The target was a protein N-acetyltransferase of the RimJ/RimL family, from Streptomycetaceae.

Target sequence: MTLHSSHDGGRLVLTQGRLTLREQLPDDAAQLADGKPASLVWIDGVPGDGTSRAASMTVAAAKAGVYQPGWGLFAVIRTEDGVAVGGTGFHGPPDHGSVEIGYDLSESARGEGWATDAARALSEWALAQPEVMVVLATTEPENVASQAVLERVGFTRVADRGELWAYELTSPPA

Starting minibinder sequence: MSERERERDRERNRAYAPAMKRLLAFLDEVEANGLAEDPETREEILRLIRLLFRVSFDADFGRS

Co-folded model of the target and the binder:
Amino acid sequence: MTLHSSHDGGRLVLTQGRLTLREQLPDDAAQLADGKPASLVWIDGVPGDGTSRAASMTVAAAKAGVYQPGWGLFAVIRTEDGVAVGGTGFHGPPDHGSVEIGYDLSESARGEGWATDAARALSEWALAQPEVMVVLATTEPENVASQAVLERVGFTRVADRGELWAYELTSPPA
Amino acid sequence: MSERERERDRERNRAYAPAMKRLLAFLDEVEANGLAEDPETREEILRLIRLLFRVSFDADFGRS
Repeated sequence: MTLHSSHDGGRLVLTQGRLTLREQLPDDAAQLADGKPASLVWIDGVPGDGTSRAASMTVAAAKAGVYQPGWGLFAVIRTEDGVAVGGTGFHGPPDHGSVEIGYDLSESARGEGWATDAARALSEWALAQPEVMVVLATTEPENVASQAVLERVGFTRVADRGELWAYELTSPPA
Repeated sequence: MSERERERDRERNRAYAPAMKRLLAFLDEVEANGLAEDPETREEILRLIRLLFRVSFDADFGRS
């Protein structure tokens, strides 16, 4: 499935099949951090708690002057109807060739492969950037669902990071 | 949301609040000391933000 990237009003937009990832700029993120929809229609009416927490970090990065466009939070959107089903994104800009991703799905969207699609698209885009050599993800040992998502995308388990299992991807997913 | 998922989310929220408080205090200190453009300070801010993102995102992609 071909990944398309474009910009819409300064927002990075990634599209791959049924999935659209739409960057949430600091003003959008401020709404999401407050549990508001940021002009999106959410499958559960509001963004999930994980998306709101991640959005508050986008706001903090902007306040601190370290926000870099493209390396923040994206809404996970169903391309066919524009409904947001979760959030995904980077923990920050590339650091010595690496970026780390996270994701959150609204409760009603779980079990339909959206997390796999989001992680695949985001990782593929990241590895296409000249400053990125590796995409990292961490998850709890108990989080079997997230481990399965990472394995399906093609991440390989690497040395633990404290109590967390760590995974990396160094080649674009298939 | 299952009770197990709800408990994990409460644990993340408990870790999140103190970490955010520390970041905001550090940002106030950076501003007060005029360090916003100092490269080492910027790297520390990014490190703290990356740590907070790890407790913010929920990699709970359950399949039903």

All structures and effects on binding were predicted by computation, not measured.

## Design 1: Arg8Tyr

Changing the binder by Arg8Tyr left its predicted hold on the target neither tighter nor looser. Arg8, in the binder's first helix, had formed a salt bridge with target Glu140, whereas tyrosine only grazed target Glu142. Binder Tyr16 also gained contact with target Met57. The salt bridge appeared dispensable, and the starting design remained the parent sequence.

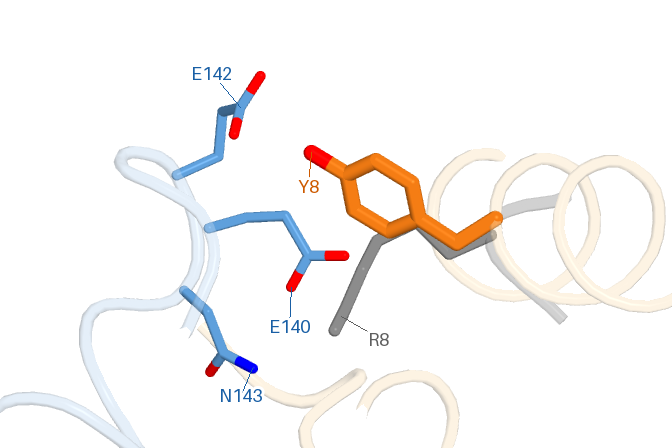
Arg8Tyr near target Glu140 and Glu142, with the old side chain gray, the new one orange and target residues blue. Dashes in these pictures mark polar contacts in a single prediction; the text counts only contacts that most of the models share.

## Design 2: Leu27Ile/Phe61Glu

With Leu27Ile/Phe61Glu introduced, the predicted affinity rose. In the first helix, Leu27 had rested on target Ala64; isoleucine also reached Ala60 and Lys63, and binder Asp28 gained a salt bridge to that lysine.

In the binder's C-terminal loop, Phe61 had lain against target Tyr103 and Val149. Glutamate instead met target Leu105, Ala115 and Ala145, with hydrogen bonds from its backbone to Arg110 and Ser146 and from its side chain to the Gly111 backbone. Either broader packing or polar anchoring could have helped, and both edits entered the parent sequence.

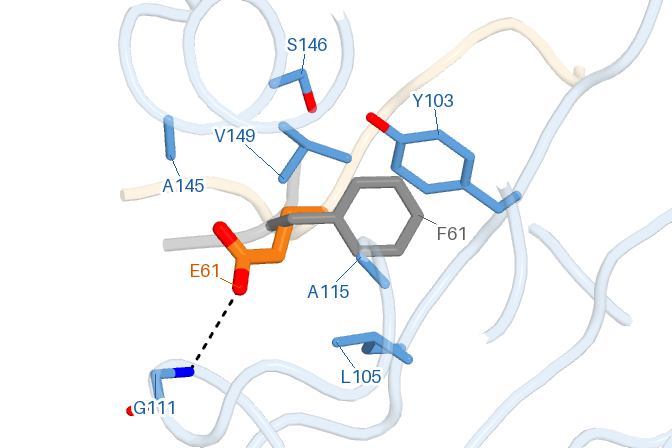
Phe61Glu among target Tyr103, Leu105, Gly111 and Ser146.

## Design 3: Phe57Met

Predicted binding after Phe57Met deteriorated. Phe57, just beyond the binder's second helix, had filled a target pocket that included Gly50, Ala54, Leu73, Gly87 to Gly89 and Gly102 to Asp104. Methionine reached only part of this lining, and the adjoining binder loop lost hydrogen bonds to target Tyr103, Thr138 and Thr139. A flat, rigid ring probably suited the glycine-rich walls and steadied the loop, and Phe57 was retained.

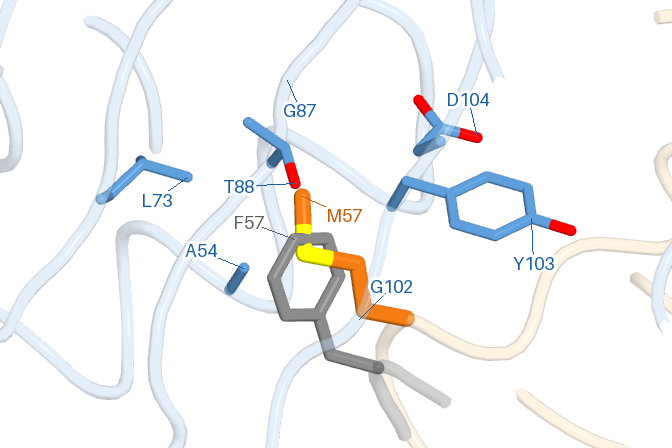
Phe57Met among target Ala54, Leu73, Gly87 and Tyr103.

## Design 4: Leu46Val

The change Leu46Val loosened the binder's modelled hold. From the second helix, leucine had spanned target Val66 and Pro93, but valine reached only Val66. The shorter side chain, which also favors helices less, probably cost more than was recovered by a new hydrogen bond from the binder's Asp60 backbone to target Ser146. The parent sequence kept leucine.

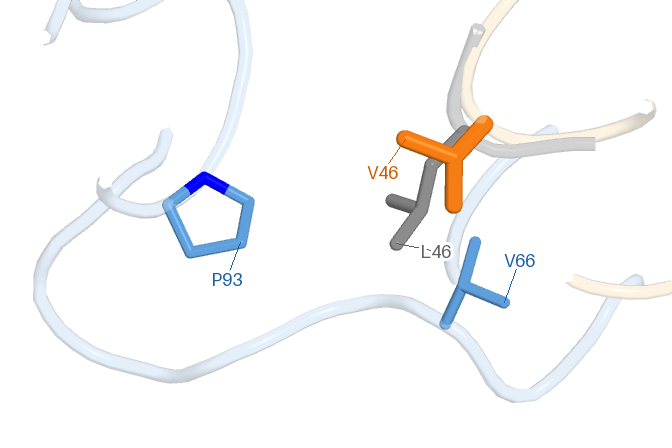
Leu46Val beside target Val66 and Pro93.

## Design 5: Arg8Gln/Tyr16Arg

With Arg8Gln/Tyr16Arg in the first helix, the computed affinity fell sharply. In the parent sequence, Arg8 had paired with target Glu140, while Tyr16 lay against target Arg53 and hydrogen-bonded to Ser56. The variant could not be placed reliably on the target and was dropped. Repulsion between the new arginine and target Arg53 was a plausible cause, although neither edit was tested alone.

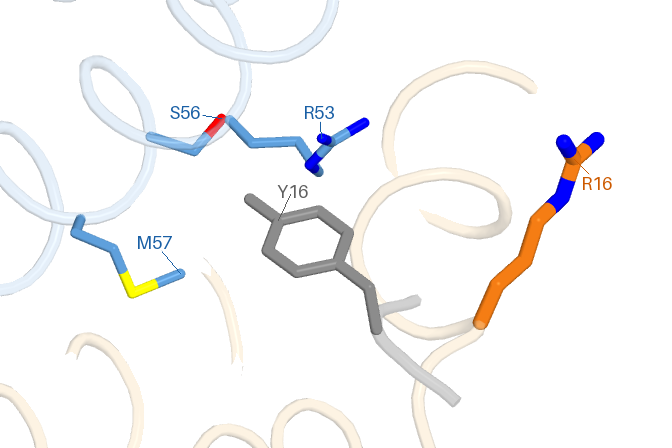
Tyr16Arg laid onto the earlier design's pose, near target Arg53, Ser56 and Met57.

## Design 6: Tyr16Asp/Arg63Tyr

Modelled binding after Tyr16Asp/Arg63Tyr weakened. Binder Asp16 formed a salt bridge with target Arg53 but gave up tyrosine's packing and its hydrogen bond to Ser56. In the terminal loop, Arg63 had only brushed target Arg110, whereas tyrosine hydrogen-bonded to target Glu140 and met Glu142 and Asn143. These gains may not have offset the loss of the ring at position 16, and neither edit was kept.

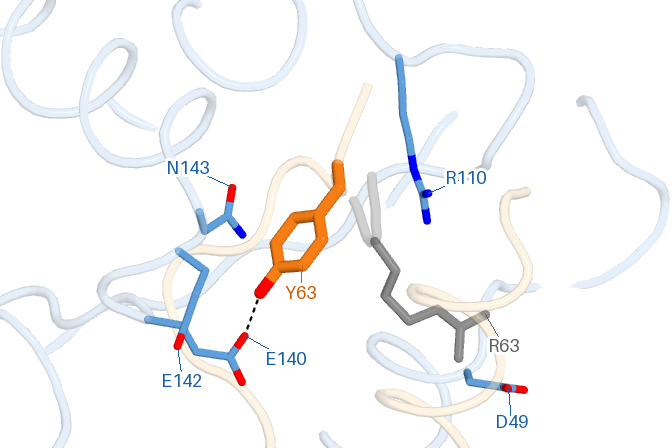
Arg63Tyr near target Arg110, Glu140, Glu142 and Asn143.

## Design 7: Ala59Thr

The effect of Ala59Thr was a looser predicted hold. This loop alanine had nestled against target Tyr103 and Leu150, its backbone hydrogen-bonded to Thr138, Thr139 and Ser146. Threonine made only glancing contact with target Tyr103 and Asp104, and binder Phe57 lost part of its pocket. Despite new salt bridges from the first helix, the branched side chain seemed too bulky for the loop to seat, and alanine stayed.

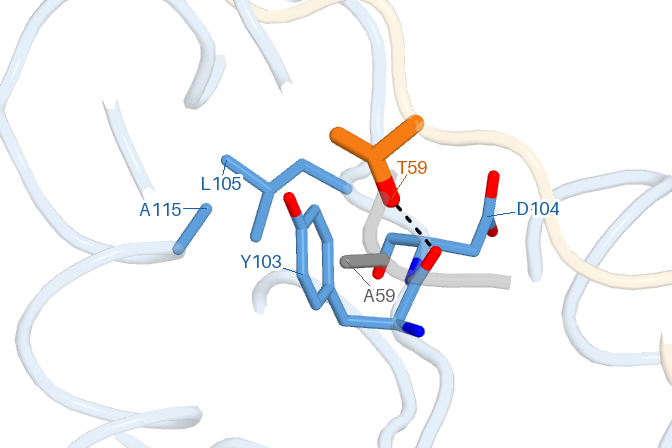
Ala59Thr near target Tyr103 and Asp104, with the old binder laid onto the new pose.

## Design 8: Ile27Glu/Ile49Trp

With Ile27Glu/Ile49Trp introduced, the expected affinity dropped steeply. Binder Ile27 had covered target Ala60, Lys63 and Ala64, and Ile49, in the second helix, had met target Ala61. No dependable bound structure emerged. A charge on this largely nonpolar patch, an oversized indole, or both may have spoiled the fit, and the parent sequence stood.

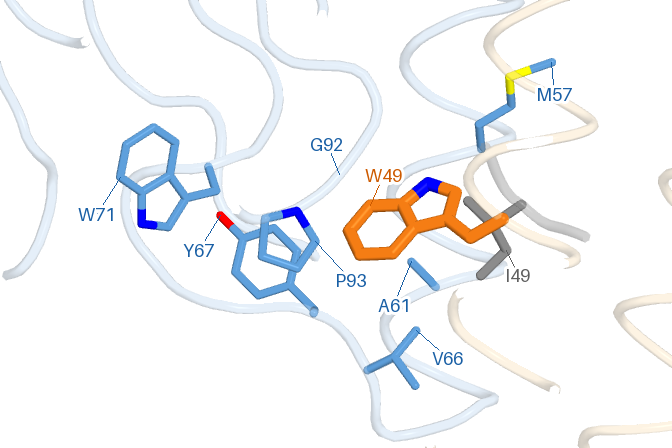
Ile49Trp near target Met57, Ala61 and Val66.

## Design 9: Leu52Ile

Predicted binding after Leu52Ile remained comparable. Either isomer reached target Met57 from the second helix. Binder Ile49 gained contact with that methionine, while binder Ser56 and Glu61 lost packing against target Arg53 and Ala145, respectively. The site apparently accepted both hydrophobic shapes, and the edit was not carried forward.

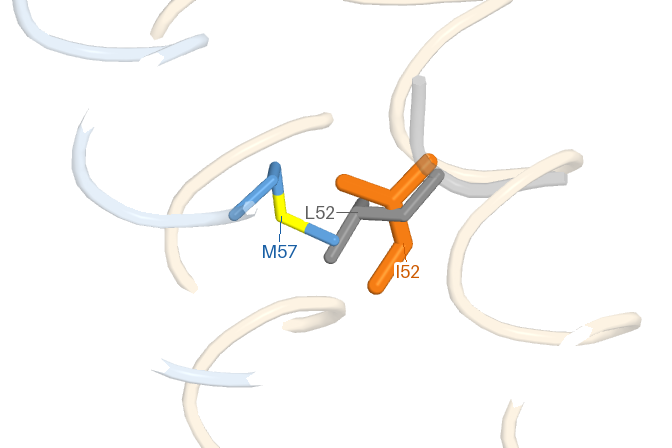
Leu52Ile beside target Met57.

## Design 10: Arg42Trp/Asp60Leu

The change Arg42Trp/Asp60Leu made the computed hold much looser. Arg42, in the second helix, had hydrogen-bonded to the target's Gly65 backbone and leaned on Val66. Asp60, in the binder loop, had bonded to target Asn143 and, backbone to backbone, to Tyr103. The variant's placement was uncertain, so its contacts offered no explanation, though both edits put hydrophobic groups where polar ones had found partners. Both were discarded.

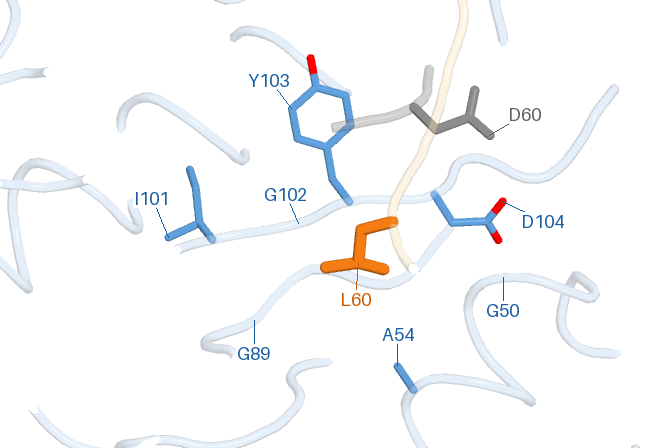
Asp60Leu laid onto the earlier design's pose, with target Gly102, Tyr103 and Asp104.

## Design 11: Leu24His/Arg50Leu

With Leu24His/Arg50Leu in place, the predicted affinity fell markedly. Leu24, in the first helix, had scarcely reached target Ala60 and Lys63. Arg50, in the second, had stretched along target His91 and Asp95 and hydrogen-bonded to the Pro93 backbone. A leucine side chain cannot donate that bond, but without a credible model of the complex the loss could not be assigned to either edit. The parent sequence was unchanged.

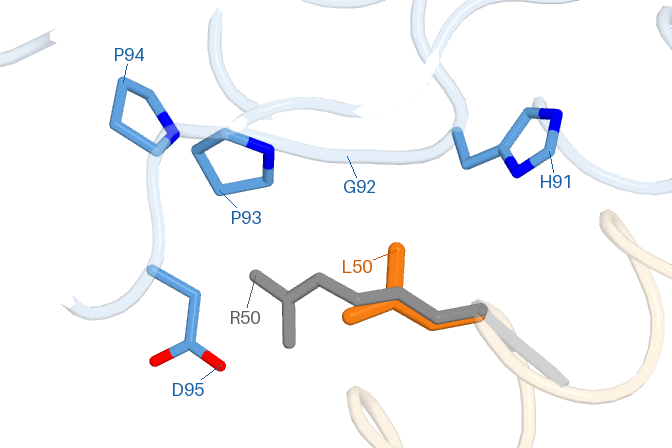
Arg50Leu beside target His91, Pro93 and Asp95.

## Design 12: Asp9Glu/Phe53Leu

Modelled binding after Asp9Glu/Phe53Leu improved. In the parent sequence, Asp9 of the first helix had no consistent partner; the longer glutamate formed a salt bridge with target Arg53, despite approaching Asp49. In the second helix, Leu53 preserved phenylalanine's contacts with target Ala54, Met57 and His91, and binder Leu23 and Ile49 also closed onto Met57. The ion pair, snugger packing or both may have contributed, and the two edits were carried forward.

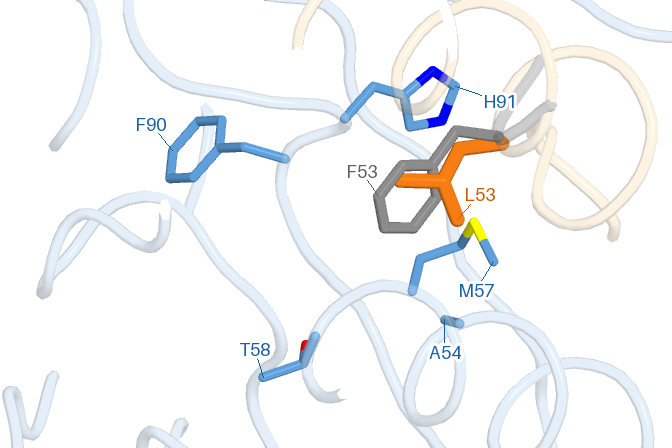
Phe53Leu among target Ala54, Met57 and His91.

## Design 13: Ile49Thr/Leu53Lys

The effect of Ile49Thr/Leu53Lys was a far looser predicted hold. Binder Thr49 kept target Met57 but lost Ala61. Binder Lys53 kept target Met57 and His91 and hydrogen-bonded to the Phe90 backbone, but lost Ala54. A hydrogen bond was probably poor compensation for burying polar and charged groups on this hydrophobic face of the second helix. Neither edit was retained.

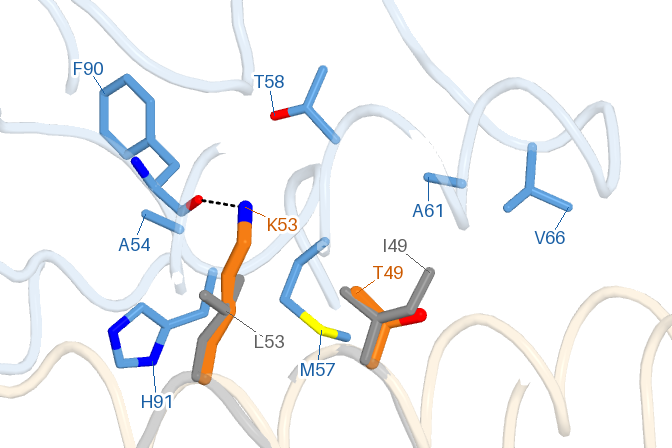
Ile49Thr/Leu53Lys near target Ala54, Met57, Ala61 and Phe90.

## Design 14: Arg4Leu/Arg42Glu

With Arg4Leu/Arg42Glu introduced, the computed affinity declined. Position 4, early in the first helix, had no lasting target contact in either form. Binder Glu42 still lay against target Val66 but lost the hydrogen bond to Gly65, and a salt bridge between binder Glu5 and target Arg110 disappeared. A carboxylate may have been unwelcome near the target loop's carbonyls, though an indirect effect of Arg4Leu remained possible. The pair was set aside.

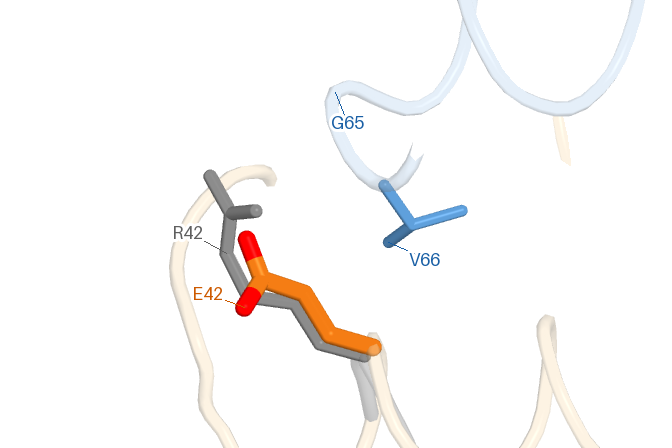
Arg42Glu beside target Gly65 and Val66.

## Design 15: Arg42Lys

Expected binding after Arg42Lys was about the same. Like glutamate, lysine maintained contact with target Val66 without the hydrogen bond to Gly65. That bond therefore seemed to matter less than having a long, positively charged side chain here. The parent sequence kept arginine.

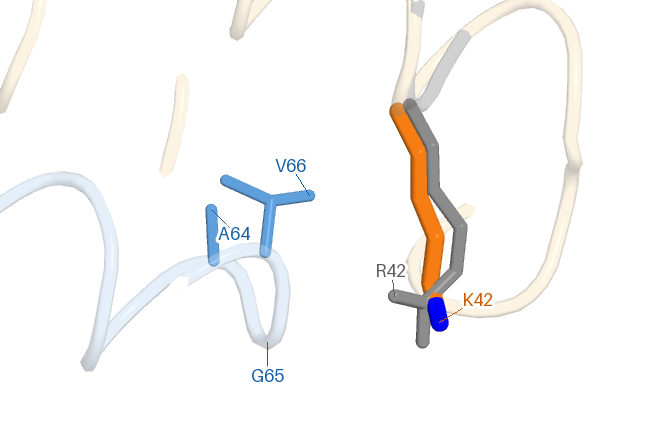
Arg42Lys beside target Ala64, Gly65 and Val66.

## Design 16: Ile27Arg

The change Ile27Arg greatly loosened the modelled hold. Isoleucine had fitted against target Ala60, Lys63 and Ala64, whereas the arginine variant found no well-defined binding position. Repulsion from Lys63 was possible, but the design containing Ile27Glu had also fared badly, suggesting a preference for a compact nonpolar group over either charge. Isoleucine stayed.

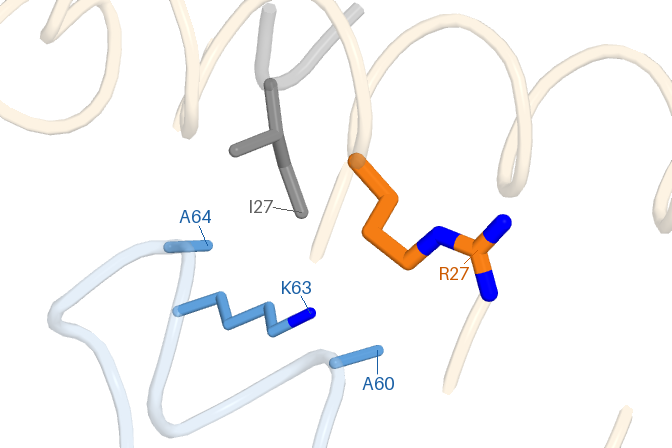
Ile27Arg near target Ala60, Lys63 and Ala64.

## Design 17: Tyr16His

With Tyr16His introduced, the predicted affinity rose. Histidine preserved the packing against target Arg53 and the hydrogen bond to Ser56, and added contact with Met57. Along the same helix, binder Asn13 and Leu24 settled against target Asp49 and Lys63, respectively, although the binder's Glu5 salt bridge was lost. A smaller ring still capable of hydrogen bonding may have let the helix seat better. His16 joined the parent sequence.

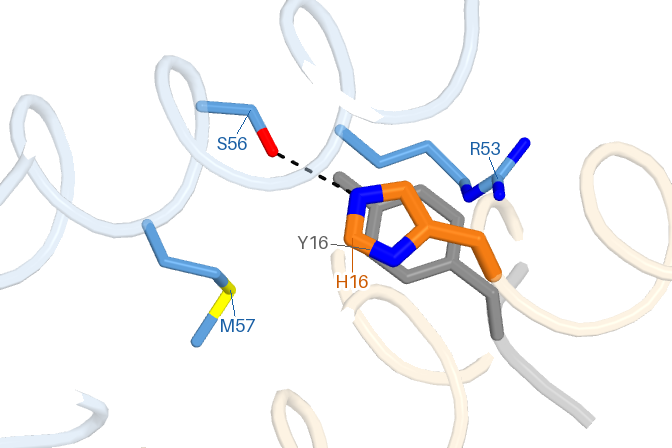
Tyr16His beside target Arg53, Ser56 and Met57.

## Design 18: Met20Leu/Asp58Pro

Computed binding after Met20Leu/Asp58Pro improved. Met20, in the first helix, had pressed against target Ser56 and Met57, which leucine only skimmed, so those contacts did not explain the gain. In the loop, Pro58 kept the backbone hydrogen bond to target Tyr103 while removing a negative charge near Glu140, and binder Arg63 gained contact with target Gly111. Less repulsion and a stiffer loop were plausible reasons, although the edits were not separated. Both were adopted.

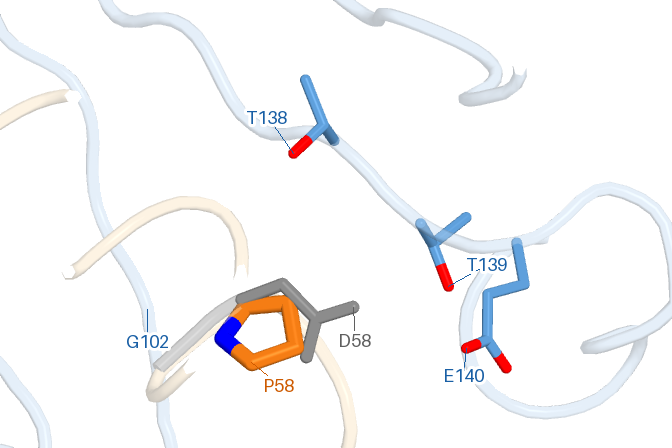
Asp58Pro near target Gly102, Thr138 and Glu140.

## Design 19: Arg6Lys/Leu24Pro

The change Arg6Lys/Leu24Pro left the predicted hold much looser. Neither residue at binder position 6 engaged the target steadily. Leu24 had rested on target Ala60 and Lys63, contacts that proline lost, and binder Phe57 slipped from target Gly89, though binder Leu23 gained target Ala60. Proline lacks the amide hydrogen that a helix needs and may have distorted the first helix. Neither edit was kept.

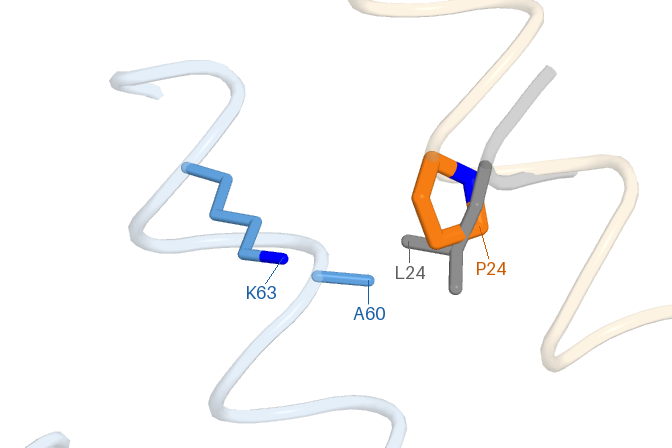
Leu24Pro near target Ala60 and Lys63.

## What the predictions favored

Design 18 ranked highest in the series, with predicted binding far better than that of the starting sequence. It carried Asp9Glu/Tyr16His/Met20Leu/Leu27Ile/Phe53Leu/Asp58Pro/Phe61Glu.

Final minibinder sequence: MSERERERERERNRAHAPALKRLLAFIDEVEANGLAEDPETREEILRLIRLLLRVSFPADEGRS

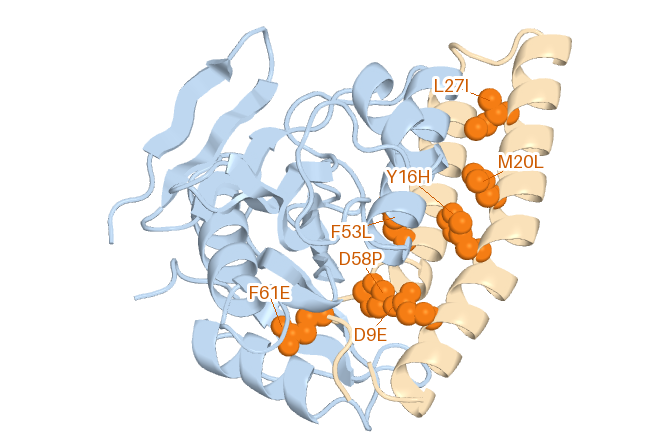
The final complex, with the target pale blue, the binder pale orange and side chains that differ from the start as orange spheres.

The predictions favored a binder whose two helices presented aliphatic side chains to the target surface from Ala54 to Val66. On the binder, this meant isoleucine at 27 and 49, leucine at 24, 46 and 53, and either isomer at 52. Polar groups bordered this face: a small hydrogen-bonding ring at 16 for target Arg53 and Ser56, glutamate at 9 within reach of Arg53, arginine or lysine at 42 beside target Val66, and arginine at 50 along the target's Pro93 loop.

In the binder's terminal loop, the predictions favored phenylalanine at 57 for the glycine-rich pocket and a small residue at 59, leaving the backbone free to bond with the target's strands. Proline at 58, aspartate at 60 and glutamate at 61 completed the loop, although these preferences, like those at 9, 24, 49, 50 and 53, rested on paired edits.

The features to avoid, by the same predictions, were charged or oversized groups on the hydrophobic face, a shorter side chain at 46, loss of the ring at 16 or 57, added bulk at 59, and proline within the first helix.